Scientist: The target is a bacterial type II toxin-antitoxin system RelE/ParE family toxin, or possibly one domain of it: MYKIKILSRAIDSITSIVDYIAKDNLFYANQVQDYIYKSIRLLEEYPFIGPELDKKYRSIVESKYKFKIVYRISGKTVFIVGIYREQKSWK

The starting design is a 92-residue minibinder: NLESIYSDKEIKSLAEKFSKAFKESEETGDKQLVAQVQYKIRTQLSSNDRKRLLKLMEKKDKKDAKILKSIIEKLDFFDKLKKEREGLKSNQ

This is the structural model for those sequences.
């Protein structure tokens, strides 16, 4: 299994996304956090599952809430470099 | 950490609220009480408080303890990532 490491800006993004949703709906905030968790755990087993963005970075899209996890692989470590929402905040 | 050291009575009360919230969710379909209890566990309990809560829940109800353990494992995972991240980039 690969080791997971995460950059500060990616941790901050998780916090911002979850806290923003929690203002209106604690249930969905918890669900989003759960899906982010599961997506990161998936990369421990299948680090190459995300298509290449370029020679250095890969991404996966979480299908239910449509957020993108951008990462790179170095040795036996996956570095999570960013987490972003794919859809615009139209609500 | 969060400076919320809970008494044994408070931990027992929260264990009862946890079980009640899940039972009501199953009976009514309303997930708001479950979400509120999960939010409290995430934001107000230290890692040690969460372990105390789990230990009490294991004695009270094995099904509810399994659910609570899953929640705590996710929180511990994020806490470890954040902690390890600071250790790697101390000059940031």
């Amino acid at each position: 299994m690969y080791k997971i490491k995460i950059l500060s800006r990616a941790i901050d993004s998780i916090t911002s996304i979850v806290d923003y949703i929690a203002k209106d709906n604690l249930f969905y905030a918890n669900q989003v956090q759960d899906y982010i968790y599961k997506s990161i755990r998936l990369l421990e087993e299948y680090p190459f599952i995300g298509p290449e963005l370029d020679k250095k970075y890969r991404s996966i899209v979480e299908s239910k809430y449509k957020f993108k996890i951008v990462y790179r692989i170095s040795g036996k470590t996956v570095f999570i470099v960013g987490i972003y929402r794919e859809q615009k905040s139209w609500k | 950490n969060l400076e919320s050291i809970y008494s044994d009575k408070e931990i027992k009360s929260l264990a009862e609220k946890f079980s009640k919230a899940f039972k009501e969710s199953e009976e009514t379909g309303d997930k708001q009480l479950v979400a509120q209890v999960q939010y409290k566990i995430r934001t107000q309990l230290s890692s040690n408080d969460r372990k105390r809560l789990l230990k009490l829940m294991e004695k009270k109800d094995k099904k509810d303890a399994k659910i609570l353990k899953s929640i705590i494992e996710k929180l511990d995972f994020f806490d470890k990532l954040k902690k390890e991240r600071e250790g790697l980039k101390s000059n940031q």

What does the site look like?

Colleague: The binder's helix 2 lies against the target's L26, F27 and N30. Helix 4 sets F77, F78 and L81 on a largely hydrophobic surface that includes the target's I4, I6, I14, Y37 and I40, and the following loop reaches S8. All the structures and outcomes we discuss are computed, and none is measured.

Scientist: Take Q36K, in the binder's helix 2.

Colleague: It scores above the starting design and becomes the baseline. Glutamine only grazes the target's L26, whereas lysine rests against it, perhaps helped by its longer hydrocarbon stretch. The binder's Q32 also gains hydrogen bonds to the target's N25 and F27 backbone.

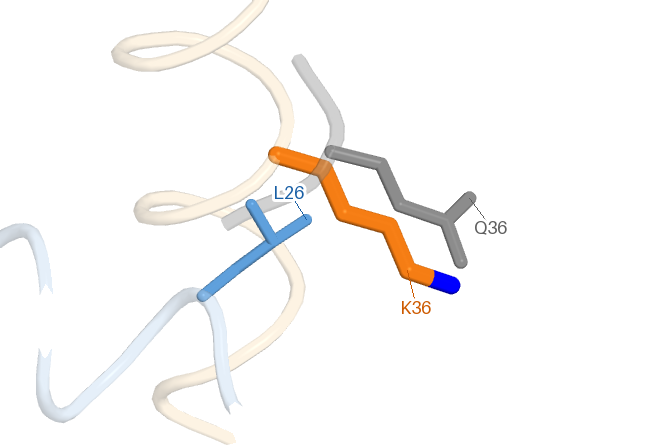
Q36K beside the target's L26, with the old side chain gray, the new one orange and target residues blue. In every panel, a dashed line is a polar contact in that particular model; a bond that most other predictions lack is treated as absent in the text.

Scientist: What about R85P, in the loop after helix 4?

Colleague: That scores far below the baseline. Arginine lies along the target's I6 and S8 and hydrogen-bonds to S8, while proline keeps no lasting contact. The binder's E86 also loses a backbone hydrogen bond to S8, so the rigid ring may distort the loop.

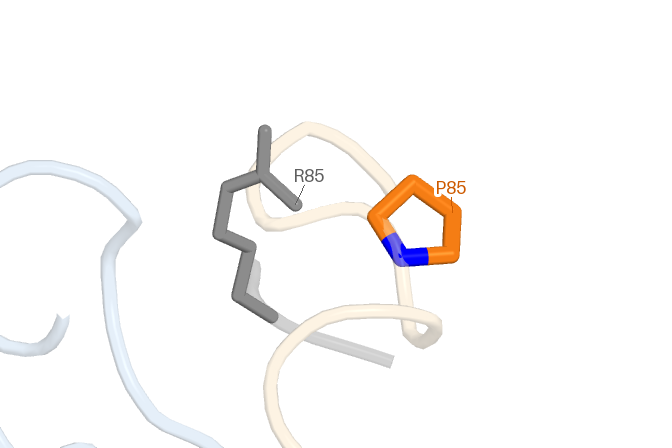
R85P, with the old binder laid onto the new pose and no target residue near enough to draw.

Scientist: How does Q38K fare in helix 2?

Colleague: It scores below the baseline. Lysine keeps glutamine's contact with the target's N30 and adds a salt bridge to D34. However, the binder's Y39 leaves the target's A22, and R85 and E86 lose hydrogen bonds to S8 and I6. Those losses may outweigh the new charge pair.

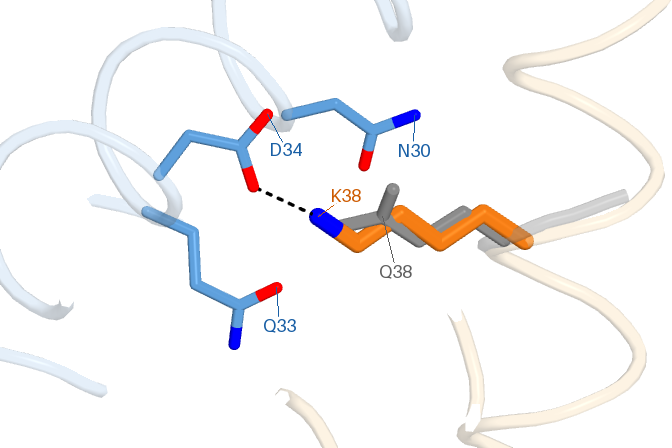
Q38K with the target's N30, Q33 and D34.

Scientist: Suppose we make K36R.

Colleague: The design scores level with the baseline, so lysine stays. Both side chains are long and positive, and both lean on the target's L26.

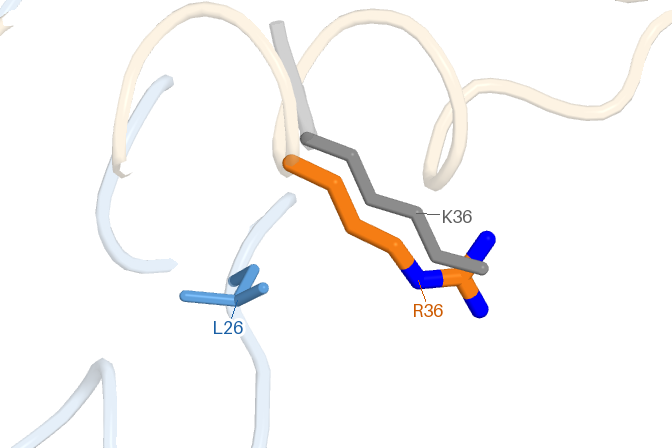
K36R next to the target's L26.

Scientist: What does A35Q do, one position earlier?

Colleague: It scores far below the baseline. Alanine nestles against the target's L26 and F27, with its backbone hydrogen-bonded to N30. With glutamine, the binder has no reliable predicted placement. I infer that the helix runs too close to the target here for a longer side chain.

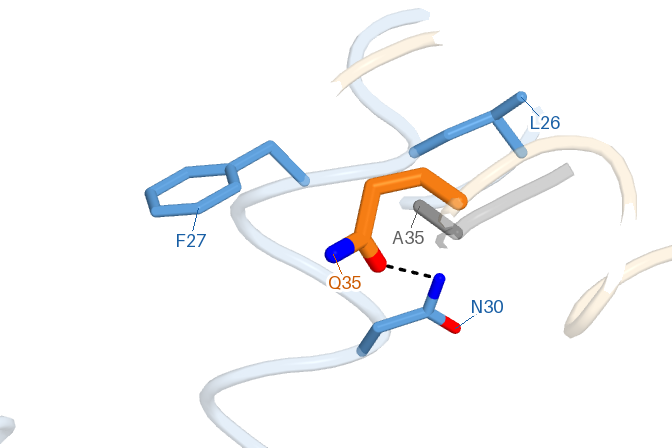
A35Q with the target's L26, F27 and N30.

Scientist: And an aromatic ring there, A35Y?

Colleague: This design also scores far below the baseline. Tyrosine touches the target's L26, F27 and N30, but alanine's backbone hydrogen bond is gone, as are the binder's Q32 contacts with N25 and F27. Although the binder's Q38 gains a hydrogen bond to N30, the ring probably wedges the surfaces apart.

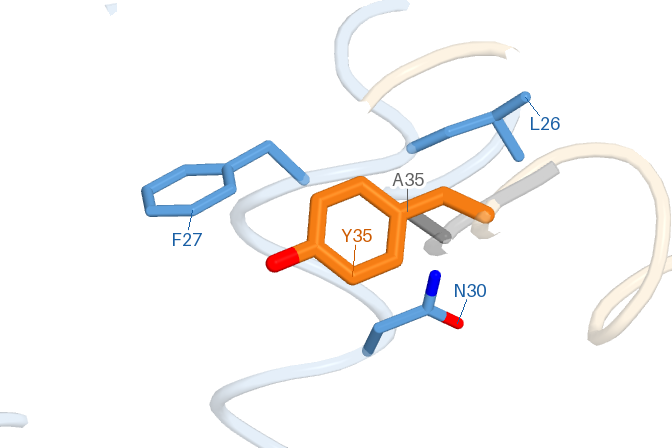
A35Y with the target's L26, F27 and N30.

Scientist: Over in helix 4, what happens with F78L?

Colleague: The replacement scores far below the baseline. Phenylalanine sits among the target's I14, Q33, I36 and Y37, and with leucine the predicted docking becomes uncertain. Being hydrophobic seems insufficient, and the ring's size and flat shape probably matter.

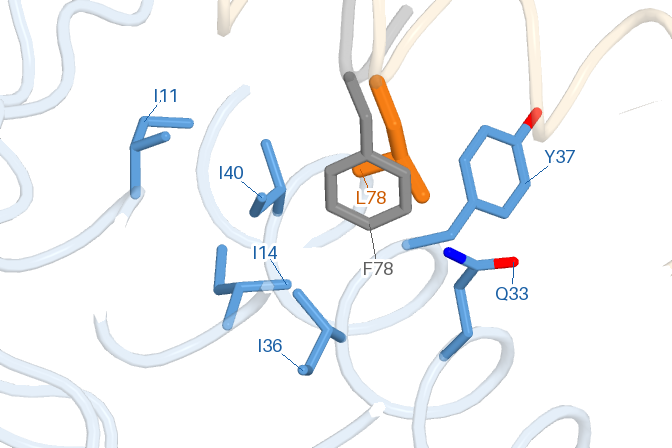
F78L among the target's I11, I14, Q33, I36, Y37 and I40.

Scientist: How about A15V and A35S together?

Colleague: The pair scores about even with the baseline and is not kept. Position 15, in helix 1, has no stable target contact as either residue. Serine at 35 retains the L26 contact and the backbone bond to N30 but loses F27. A small side chain appears tolerable there, though neither replacement is seen alone.

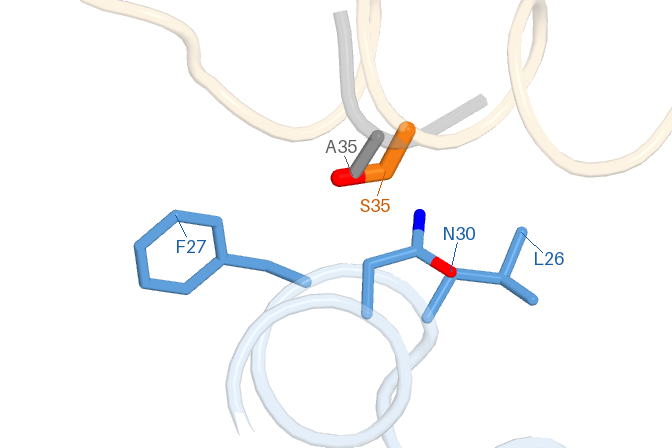
A35S with the target's L26, F27 and N30.

Scientist: Where does A35L come out?

Colleague: It scores far below the baseline. Leucine might seem a natural partner for the target's L26 and F27, but alanine's close fit gives way to an uncertain placement of the binder. Size looks more important than hydrophobicity here.

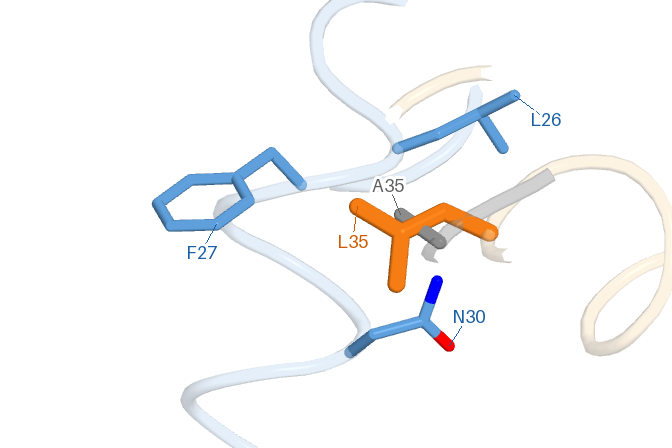
A35L with the target's L26, F27 and N30.

Scientist: What if A35K is combined with K74S, in helix 4?

Colleague: Together they score far below the baseline. The binder's K74 had touched the target's Y37 and formed a salt bridge with D34, and now no dependable arrangement is predicted. Lysine at 35 fits the pattern of crowding, but I cannot divide the loss between the replacements.

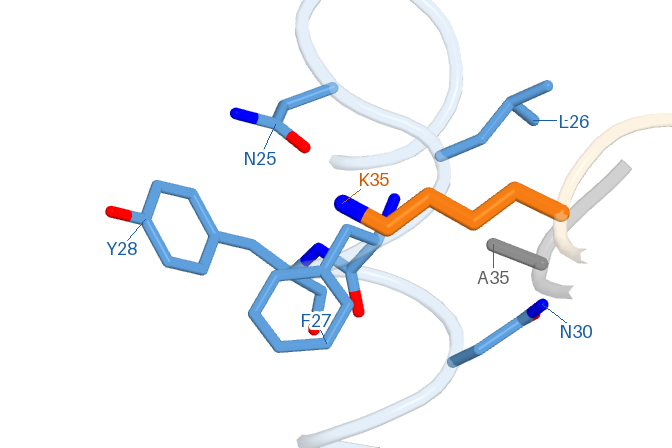
A35K, with the variant laid onto the earlier design's pose, near the target's N25, L26, F27, Y28 and N30.

Scientist: Consider F78R.

Colleague: That design scores far below the baseline, with no trustworthy docking. Arginine puts a flexible, charged group where the ring met the target's I14, I36 and Y37, and burying that charge is probably costly.

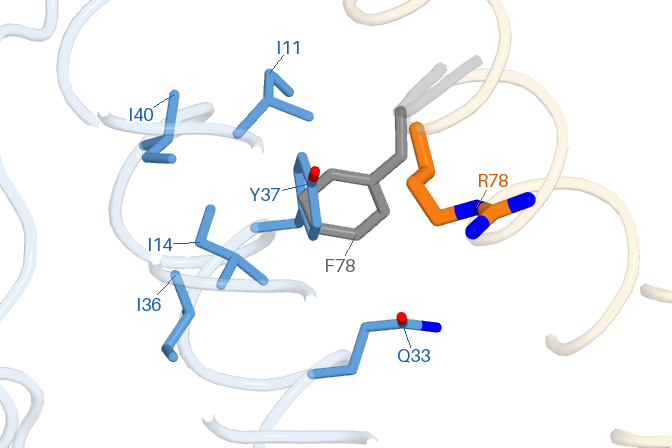
F78R among the target's I11, I14, Q33, I36, Y37 and I40.

Scientist: What comes of L81A, in helix 4, with R85M?

Colleague: They score below the baseline. Leucine touches the target's I4 and I40, while alanine meets only I6. Methionine lies on I6 and L7 but lacks arginine's hydrogen bond to S8. The binder's F77 and F78 gain contact with I6, but E86 loses its backbone bond there. Either replacement could be responsible.

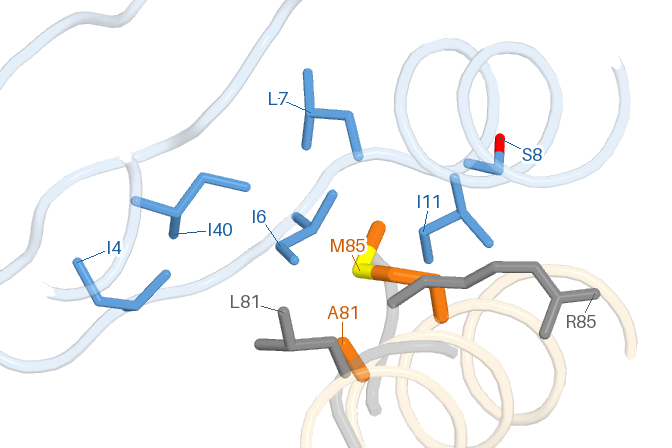
R85M and L81A with the target's I4, I6, L7, S8, I11 and I40.

Scientist: Further along that loop, what about S90T?

Colleague: It scores much the same as the baseline, which stands. Serine has no persistent target contact, and threonine merely brushes the target's L7.

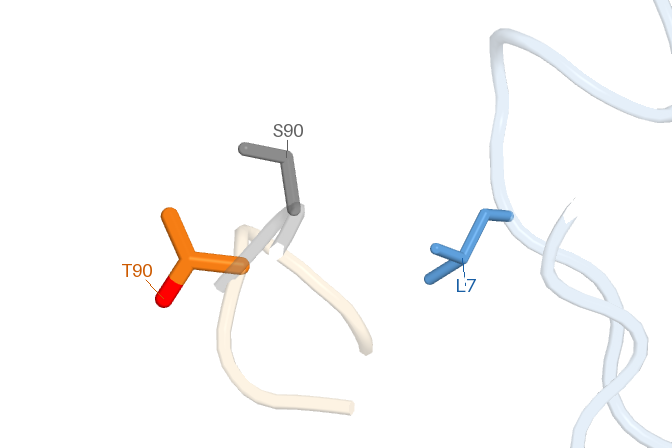
S90T near the target's L7.

Scientist: Back in helix 2, how does Q38D do?

Colleague: It scores above the baseline and takes its place. Aspartate keeps the contact with the target's N30 but sits near D34, a like charge, and the binder's A35 loses its backbone bond to N30. Meanwhile the binder's K74 gains hydrogen bonds to N30 and Q33. That may compensate, though the contacts don't fully explain the gain.

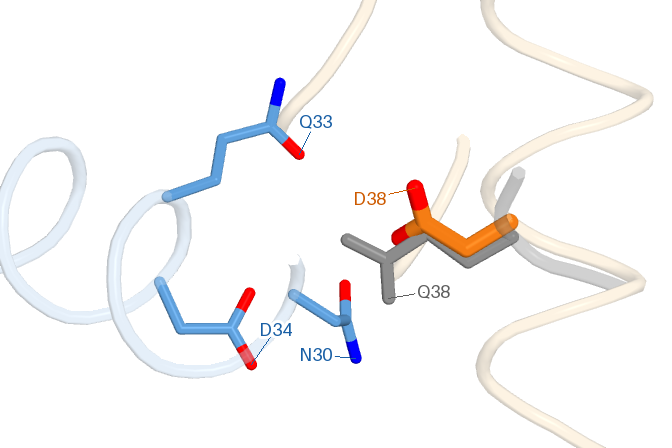
Q38D with the target's N30, Q33 and D34.

Scientist: And A35G together with K74M?

Colleague: This pair scores above the Q38D baseline and is carried forward. Glycine gives up alanine's contacts with the target's L26 and F27 but restores the backbone bond to N30. Methionine stays against Q33 and Y37, without lysine's hydrogen bonds or D34 salt bridge. The binder's Q32 loses its contacts, while V34 reaches F27, D38 hydrogen-bonds to N30 and Y39 meets A22. Helix 2 may be settling closer, but neither replacement can take the credit alone.

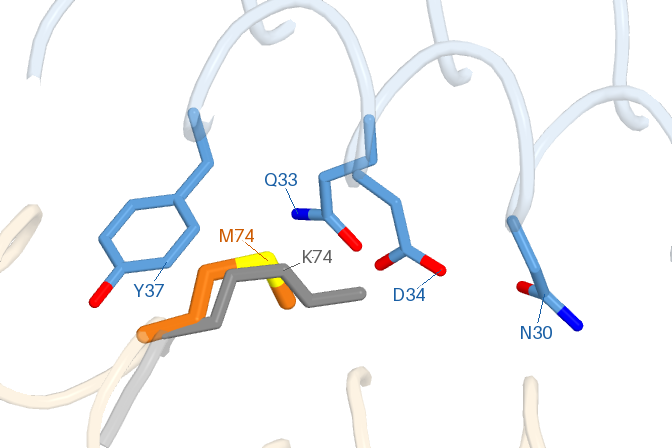
K74M with the target's N30, Q33, D34 and Y37.

Scientist: What does R85F do in the loop?

Colleague: It scores far below the new baseline, and the binder's predicted position becomes unreliable. Arginine offers a hydrocarbon stem to the target's I6 and a hydrogen bond to S8. Phenylalanine's side chain cannot make that bond and may be the wrong shape.

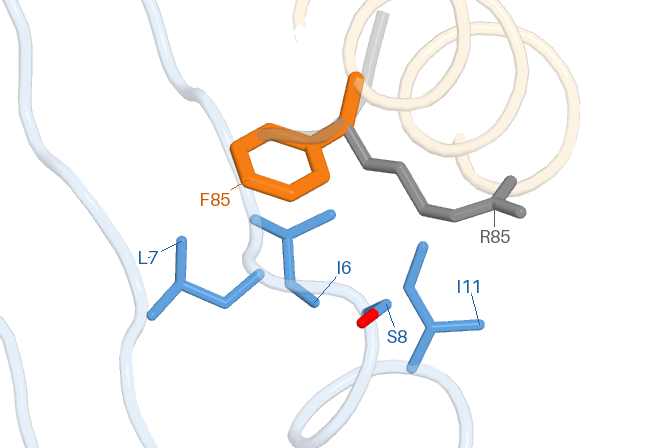
R85F with the target's I6, L7, S8 and I11.

Scientist: And S90A?

Colleague: It scores on a par with the baseline and is not adopted. Neither residue holds a contact with the target.

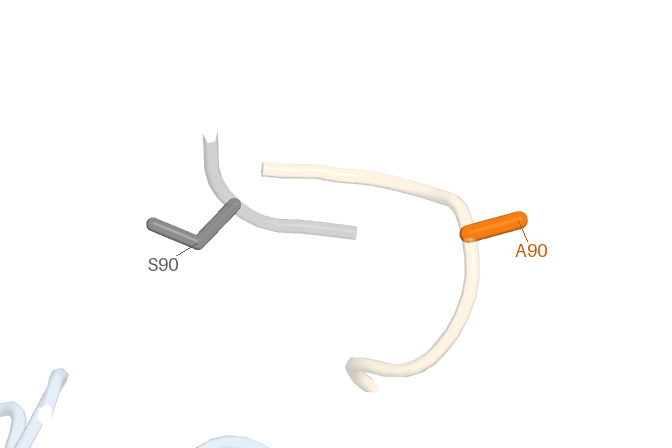
S90A, with the old binder laid onto the new pose and no target residue near enough to draw.

Scientist: Which design is best overall?

Colleague: The one carrying A35G, Q36K, Q38D and K74M. It scores far above the start, and its interface is predicted with confidence: NLESIYSDKEIKSLAEKFSKAFKESEETGDKQLVGKVDYKIRTQLSSNDRKRLLKLMEKKDKKDAKILKSIIEMLDFFDKLKKEREGLKSNQ

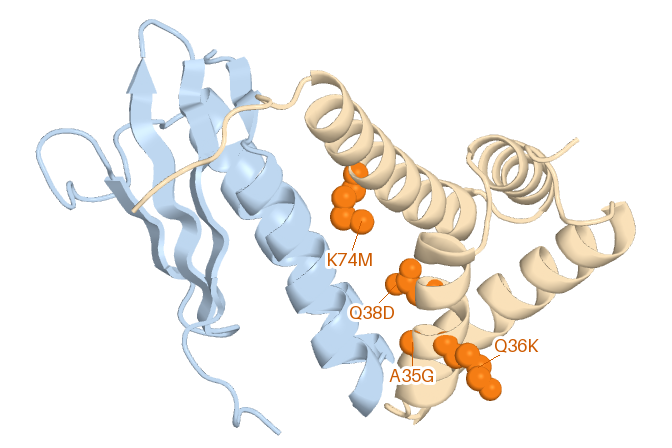
The whole final complex, with the target pale blue, the binder pale orange and side chains that differ from the start as orange spheres.

Scientist: So what does this target want from a binder?

Colleague: In helix 2, the predictions favor a very small residue at 35, where the backbone meets the target's N30, and lysine or arginine at 36 against L26. Aspartate at 38 is preferred to glutamine or lysine. In the best design, the binder's K31 and V34 cover F27, Y39 covers A22 and L26, and R42 pairs with the target's D34.

In helix 4, they favor phenylalanine at 78 against the target's I14 and Y37, flanked by hydrophobic F77 and L81, with methionine at 74 when glycine is at 35. In the loop, they favor arginine at 85 reaching S8, beside E86, whose backbone bonds to I6. Position 90 matters little.

They disfavor bulk at 35, leucine or arginine at 78, and proline or phenylalanine at 85. An added salt bridge is no guarantee of better predicted binding, and close fit appears to count for more.